The target is a Mth938-like domain-containing protein from Alphaproteobacteria, possibly one domain of a longer chain.

Target sequence: MIQMNINLSPVTVKEYQFIQTYGDETFRISDIRYEGSVIVFPKKTIQWGVVSPESITIDSLKPIIFGSEKIRILLIGCGQEYKNLEQGIDSELRNHGIFCEWMNTGAACRTFNVLMAEARDAAAALIAI

Starting minibinder, 63 residues: MSEAEEALRRIADNPGSPSERLRRILEKLVEQAESEGVQSPDDRQFIRALKSLIRLLKEEEAA

In silico complex, binder last:
Amino acid sequence: MIQMNINLSPVTVKEYQFIQTYGDETFRISDIRYEGSVIVFPKKTIQWGVVSPESITIDSLKPIIFGSEKIRILLIGCGQEYKNLEQGIDSELRNHGIFCEWMNTGAACRTFNVLMAEARDAAAALIAI
Amino acid sequence: MSEAEEALRRIADNPGSPSERLRRILEKLVEQAESEGVQSPDDRQFIRALKSLIRLLKEEEAA
Repeated sequence: MIQMNINLSPVTVKEYQFIQTYGDETFRISDIRYEGSVIVFPKKTIQWGVVSPESITIDSLKPIIFGSEKIRILLIGCGQEYKNLEQGIDSELRNHGIFCEWMNTGAACRTFNVLMAEARDAAAALIAI
Repeated sequence: MSEAEEALRRIADNPGSPSERLRRILEKLVEQAESEGVQSPDDRQFIRALKSLIRLLKEEEAA
């Protein structure tokens, strides 16, 4: 139990990710620090090679579409300010049963934590700010 | 145990569907945030996101 408290059931620490802080191009998620953009799942976090909303593609979202965790809601944190991409991404995700919502990164972090508190099948793709 | 029996047991253990529970929680969070006043651009985006999810869940319930 180096980075985490495991003296009780580790559900919130082990199985469900929670975003603790963001800023300075980093995130702290379940006591682990990540530099740069990330995709946060209920049970893991991976690095995301996207640095601007204009670089978001279906290819960059394949871990959500084809990953081992079934995701039904995707939150996209676009950085400092909200941006909406008109590239057919929403339609393609819907074809895979995934509803997508775009917002700034801070809002996405807060919304993701709400969904994790309710154990929902959601992921957050977050551009670092 | 059949999938139908398992689903009925889950409903009995948790009144309302998981989607309905989530929608009610989101609605409560929006009410709280609006009553406290929207102070920042991040608060506005958070409230917008919650409302968008509420609308999505209502559409799924109606379908």

Every structure, contact and outcome below is computed, with each sequence change judged by how favorably a structure prediction model rates the resulting interface; nothing here is measured.

The first candidate carries one edit to the starting design, E34→R. E34 sits on the binder's helix 2 and has no lasting contact with the target. Binding with E34→R is predicted to worsen, so the starting design remains the reference. The model doesn't settle on a placement for R34. With no contact lost, the contacts don't explain the result, though reversing a charge may disturb the binder itself.

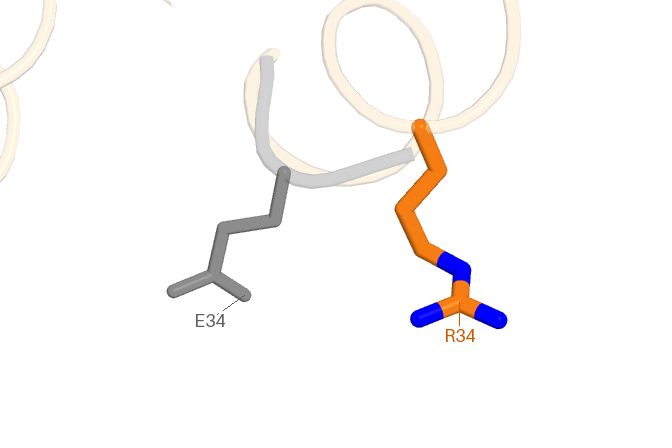
Close-up of E34→R, with the old side chain gray and the new one orange; no target residue (blue) is close enough to be drawn. Throughout, dashed lines are the polar contacts of just the one model drawn; the discussion ignores those that don't recur across predictions.

Next comes S40→T, in the loop between helices 2 and 3. S40 has no lasting contact with the target. With S40→T in place, the binder appears to match the reference in the model, and the edit isn't carried forward. T40 makes no lasting contact either, which fits a small change, one hydroxyl side chain for another, away from the interface.

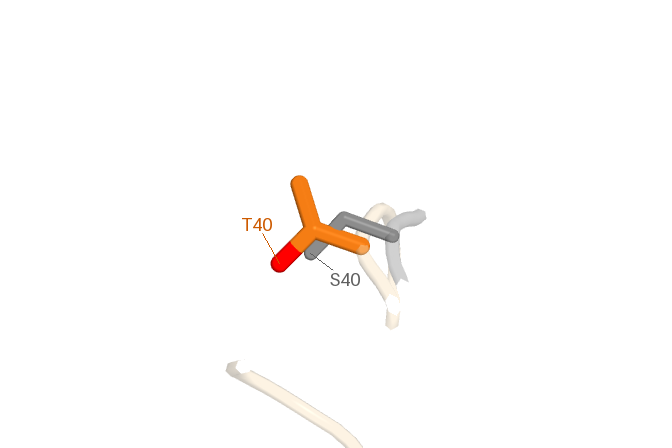
Close-up of S40→T in the binder's loop, with no target residue close enough to be drawn.

A49→H moves to the middle of helix 3, where A49 packs against the target's M103. I'd call A49→H a clear loser for predicted binding, by a large margin, and the reference stands. No reliable pose emerges for H49. The likely problem is size: a ring has to fit where a methyl group sat.

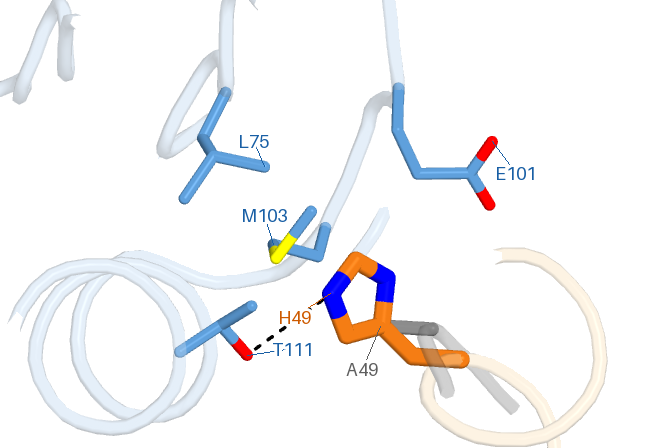
Close-up of A49→H beside the target's L75, E101, M103 and T111.

The next candidate pairs P18→V with Q45→D. P18, at the start of helix 2, makes a hydrogen bond through its backbone to the target's R120. Q45, on helix 3, packs against the target's Y82 and N104. Binding with P18→V and Q45→D is predicted to worsen greatly, and neither edit is kept. The model can't place V18 or D45 dependably, so the pair shares the blame and the contacts don't separate them.

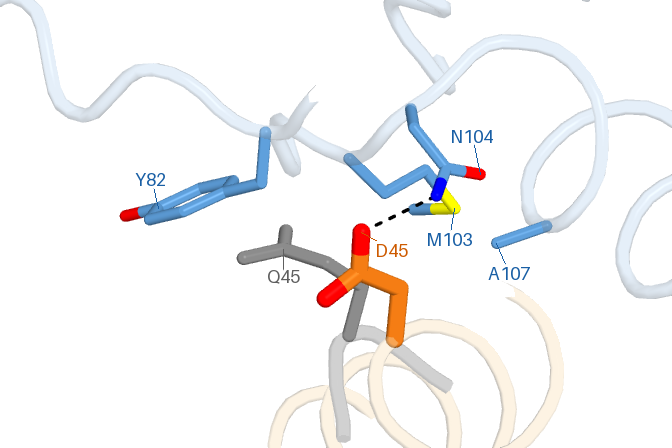
Close-up of Q45→D beside the target's Y82, M103, N104 and A107.

Three edits follow together: S19→E, Q45→M and S52→R. S19, on helix 2, only grazes the target's R120. Q45 packs against Y82 and N104, and S52, on helix 3, both packs against and hydrogen-bonds to the target's E101. With S19→E, Q45→M and S52→R in place, the binder appears to underperform the reference by a wide margin in the model, so the reference is unchanged. None of the three new side chains gets a trustworthy position. Arginine's charge is opposite to that of E101, but that attraction evidently isn't enough to rescue the trio, and no single edit can be blamed.

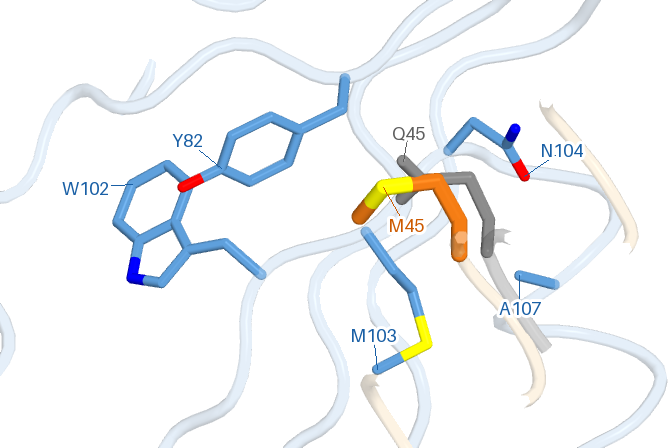
Close-up of Q45→M beside the target's Y82, W102, M103, N104 and A107.

I25→F is a single edit on helix 2, where I25 packs against the target's E118. I'd call I25→F a heavy loser for predicted binding, and I25 stays. F25 has no dependable pose. The aromatic ring is bulkier than isoleucine's side chain, and this spot probably lacks the room.

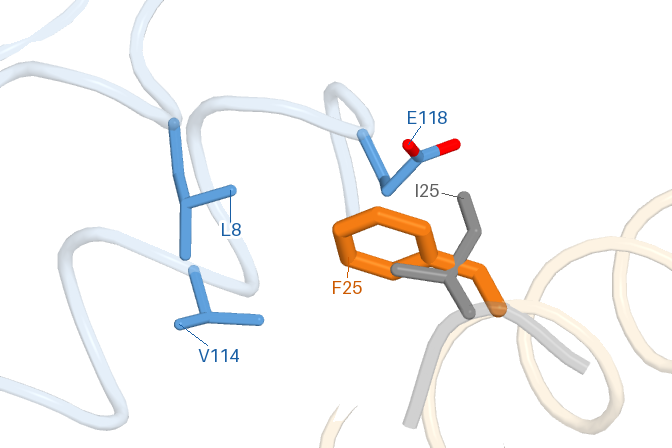
Close-up of I25→F beside the target's L8, V114 and E118.

One turn further along helix 2, L29→F changes a leucine that packs against the target's V114. Binding with L29→F is predicted to worsen, though less drastically than with I25→F, and the reference holds its place. The model again fails to settle the phenylalanine. Both side chains are hydrophobic, so the ring's size and shape are the likelier trouble.

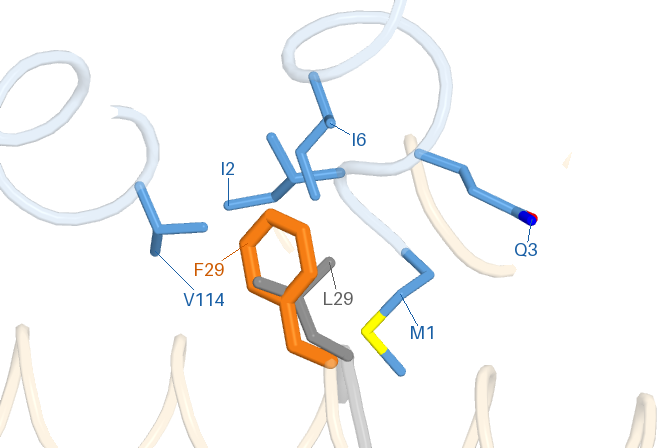
Close-up of L29→F beside the target's M1, I2, Q3, I6 and V114.

The next candidate combines F46→Q and R48→W on helix 3. F46 packs against the target's R110, T111 and V114, while R48 only brushes Y82. With F46→Q and R48→W in place, the binder appears to underperform the reference in the model, and both edits are dropped. The binder shifts on the target. Q46 now meets only A107, W48 gains E101, and D42 and Q45 pick up hydrogen bonds to the backbone of Y82 and W102, but D43 loses its salt bridge with R110 and L29 loses V114. Swapping a large hydrophobic ring for a polar amide may cost more than the tryptophan returns, though the pair was only tried together.

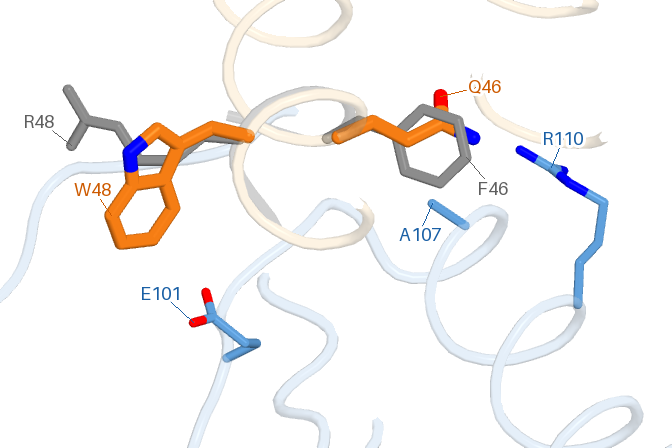
Close-up of F46→Q and R48→W beside the target's E101, A107 and R110.

L8→R goes to helix 1, where L8 has no lasting contact with the target. I'd call L8→R a winner for predicted binding, and the design carrying it becomes the reference. R8 doesn't touch the target either. Elsewhere, the binder's E60 gains a salt bridge with the target's R72, which may help, but the contacts don't show how position 8 brings that about.

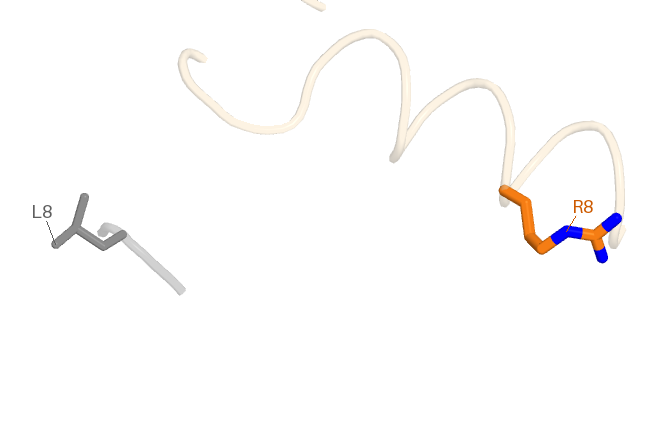
Close-up of L8→R on the binder's helix 1, with no target residue close enough to be drawn.

On this new reference, L26→Q edits a helix 2 leucine that lightly touches the target's V114. Binding with L26→Q is predicted to worsen, so L26 is retained. Q26 has no lasting contact, and the binder shifts: L22 gains V114 and E60 gains a salt bridge with R120, while I25 loses E118 and L29 loses V114. A polar amide probably suits this greasy neighborhood less well than leucine.

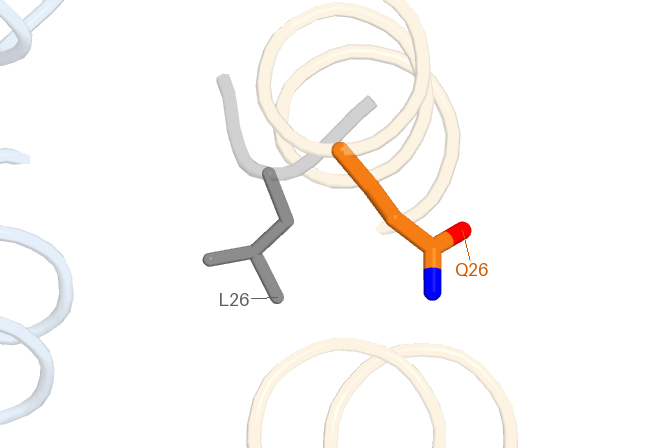
Close-up of L26→Q on the binder's helix 2, with no target residue close enough to be drawn.

Another trio follows: R21→K, Q45→I and L53→M. R21, on helix 2, forms a salt bridge with the target's E118. Q45 packs against Y82, M103 and N104, and L53, on helix 3, packs against I73, F99 and L115. With R21→K, Q45→I and L53→M in place, the binder appears to underperform the reference badly in the model, and none of the edits is kept. No confident placement comes out for any of them. Lysine keeps the positive charge and methionine stays hydrophobic, so simple chemistry doesn't single out a culprit.

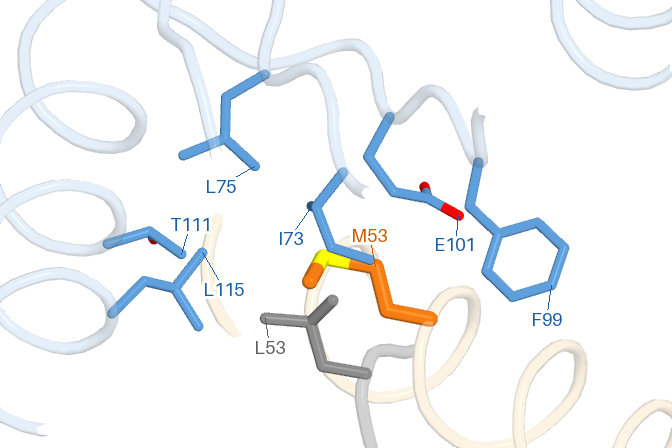
Close-up of L53→M beside the target's I73, L75, F99, E101, T111 and L115.

L22→A trims a helix 2 leucine that packs against the target's L115, E118 and R120. I'd call L22→A a winner for predicted binding, and it joins L8→R in the reference. A22 keeps only E118, so its own contacts don't explain the gain. The whole binder shifts, however: R21 now packs against E118, I25 reaches V114 and D42 reaches E81, while D43 loses its salt bridge with R110. The new placement may matter more than the lost leucine contacts.

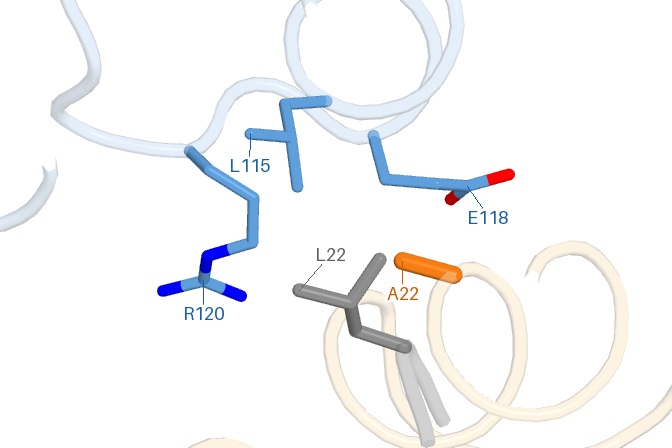
Close-up of L22→A beside the target's L115, E118 and R120.

Q39→E sits in the loop before helix 3, where Q39 has no lasting contact with the target. Binding with Q39→E is predicted to hold at about the same level, and the reference is left alone. E39 makes no lasting contact, so the added negative charge seems to have little to act on.

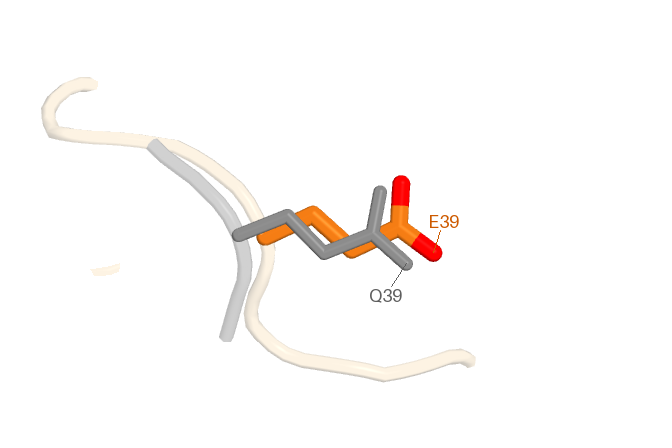
Close-up of Q39→E in the binder's loop, with no target residue close enough to be drawn.

A22→Y returns to helix 2, where A22 now packs against the target's E118. With A22→Y in place, the binder appears to underperform the reference by a wide margin in the model, and A22 stays. Y22 finds no dependable pose, probably because a large aromatic ring is too much for this spot.

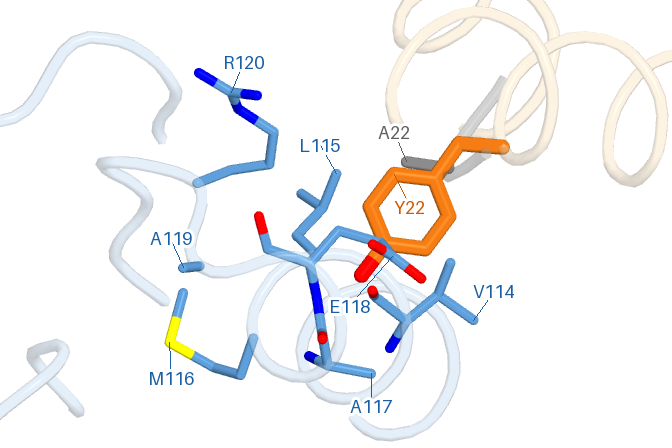
Close-up of A22→Y beside the target's V114, L115, M116, A117, E118, A119 and R120.

The next candidate carries P18→V, D42→T and Q45→D. In the current reference P18 packs against the target's E118. D42, at the start of helix 3, packs against E81, Y82 and N104, and hydrogen-bonds to N104 and to the backbone of Y82. Q45 packs against Y82 and hydrogen-bonds to the backbone of W102. I'd call P18→V, D42→T and Q45→D together a severe loser for predicted binding, and all three are dropped. The model commits to no pose for the new residues. P18→V and Q45→D have now failed together twice, but neither has been tried without the other.

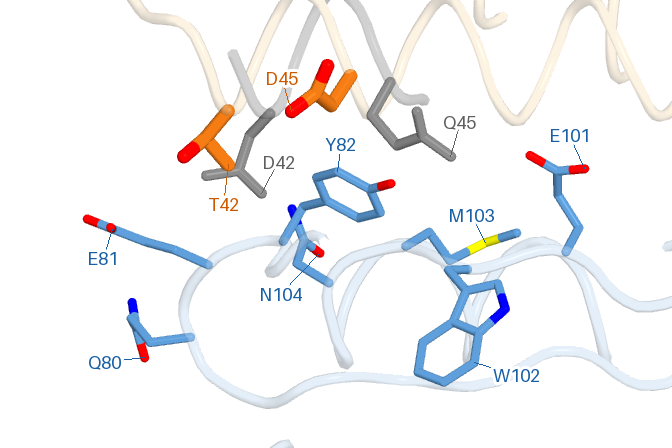
Close-up of D42→T and Q45→D beside the target's Q80, E81, Y82, E101, W102, M103 and N104.

D42→T comes back in different company, with A7→I on helix 1 and A33→V on helix 2. A7 packs against the target's V11, A33 has no lasting contact, and D42 has the contacts just described. Binding with A7→I, A33→V and D42→T is predicted to improve, and all three enter the reference. T42 keeps its packing and its hydrogen bond to the backbone of Y82, and trades the one to N104 for one to E81. I7 loses V11, V33 only skims R110, E36 gains a salt bridge with R110, and L50 packs against T111. Removing a negative charge from beside E81 may help, but the credit belongs to the trio.

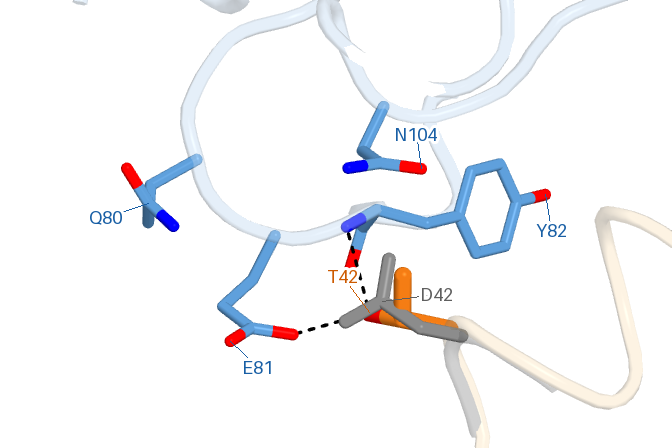
Close-up of D42→T beside the target's Q80, E81, Y82 and N104.

A22→L restores the starting leucine on helix 2, and L57→A trims helix 3 in the same candidate. A22 packs against the target's E118 and R120, while L57 barely reaches R120. With A22→L and L57→A in place, the binder appears to outbind the reference in the model, and this pair becomes part of it. L22 regains L115 alongside E118 and R120, and A57 has no lasting contact. The binder shifts, S19 loses a hydrogen bond to R120, and E60 loses its salt bridge with R72. Leucine's larger hydrophobic surface may be what pays here, though L57→A could equally contribute.

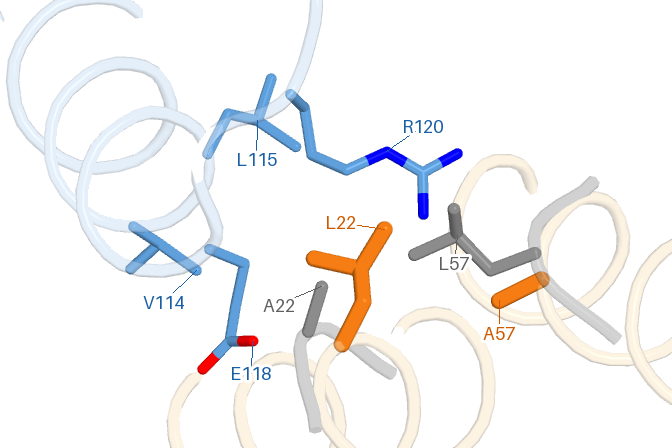
Close-up of A22→L and L57→A beside the target's V114, L115, E118 and R120.

Q45→D is tried again, now with A63→Q at the binder's C-terminal end. Q45 packs against the target's Y82 and hydrogen-bonds to the backbone of W102, and A63 touches nothing on the target. I'd call Q45→D with A63→Q neutral for predicted binding, so the reference doesn't change. D45 moves to M103 and N104, with hydrogen bonds to N104's side chain and backbone, and Q63 stays clear of the target. The binder shifts, and I25 and L26 lose V114 while E36 loses its salt bridge with R110. These gains and losses may roughly cancel.

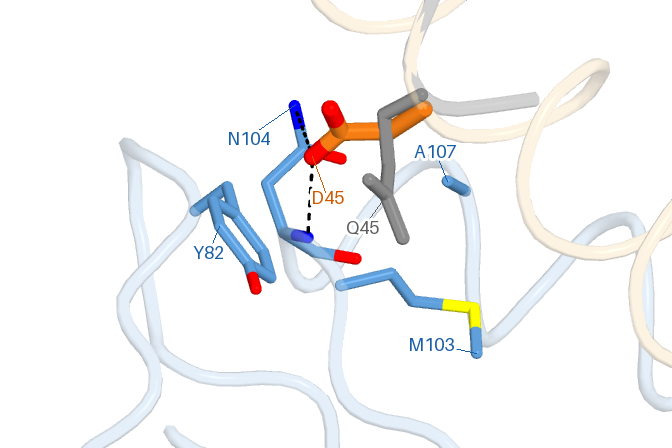
Close-up of Q45→D beside the target's Y82, M103, N104 and A107.

The last candidate pairs Q32→I on helix 2 with T42→Y on helix 3. Q32 just touches the target's R110. T42 packs against E81, Y82 and N104 and hydrogen-bonds to the backbone of Y82. Binding with Q32→I and T42→Y is predicted to worsen greatly, and neither is adopted. I32 still just touches R110. Y42 hydrogen-bonds to E81 but loses both N104 and the bond to Y82's backbone. The bulkier ring may fit this corner poorly, though Q32→I isn't ruled out as a cause.

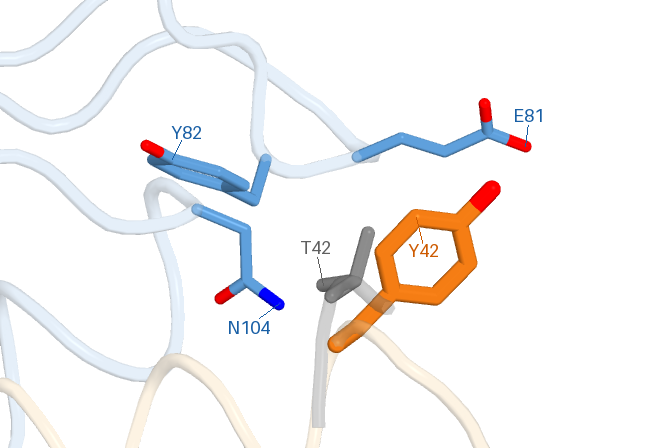
Close-up of T42→Y beside the target's E81, Y82 and N104.

The overall best is therefore the candidate that brought in A22→L and L57→A. It differs from the starting design by A7→I, L8→R, A33→V, D42→T and L57→A, with L22 back in place, and it is predicted to bind far better than the start.

Final design: MSEAEEIRRRIADNPGSPSERLRRILEKLVEQVESEGVQSPTDRQFIRALKSLIRLAKEEEAA

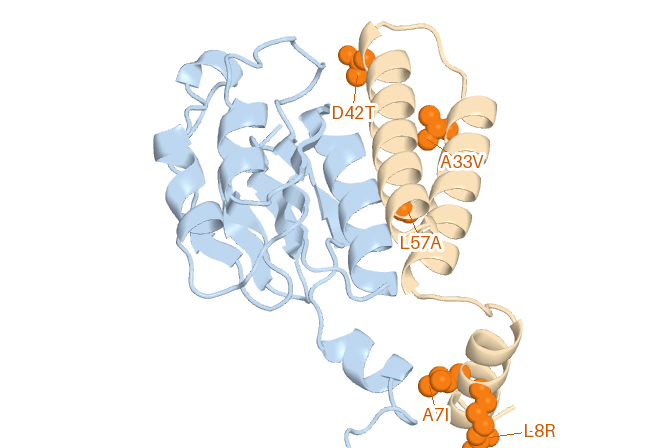
The whole final complex, with the target pale blue, the binder pale orange and the side chains that differ from the start shown as orange spheres.

For the next binder, the predictions favor two helices that share the work. Helix 2 lies along the target's V114, L115, E118 and R120, and wants compact aliphatic side chains at 22, 25 and 26. Phenylalanine at 25 or 29 and tyrosine at 22 all fare badly, as does glutamine at 26. Position 22 tolerates both alanine and leucine, with the better choice apparently depending on the rest of the design.

Helix 3 covers the target's E81, Y82, E101 and M103, along with F99 and I73. It wants a small polar residue at 42, where threonine sits in the best design, and a small one at 49, where histidine fails. Leucines at 53 and 56 cover F99, with L56 also reaching I73, and S52 meets E101. F46 supplies hydrophobic bulk near M103 and A107. The evidence for keeping F46, S52 and L53 is weaker, because they were changed only alongside other residues. Position 45 accepts glutamine or, in the later design, aspartate at no clear cost, which casts some suspicion on P18→V in the two earlier failures.

Opposite charges frame the site: R21 with the target's E118, E36 with R110 and E60 with R120. These pairings look worth keeping, although none was tested by itself. Away from the contacts, S40→T and Q39→E change little, but E34→R and L8→R show that residues off the interface can still move the prediction either way.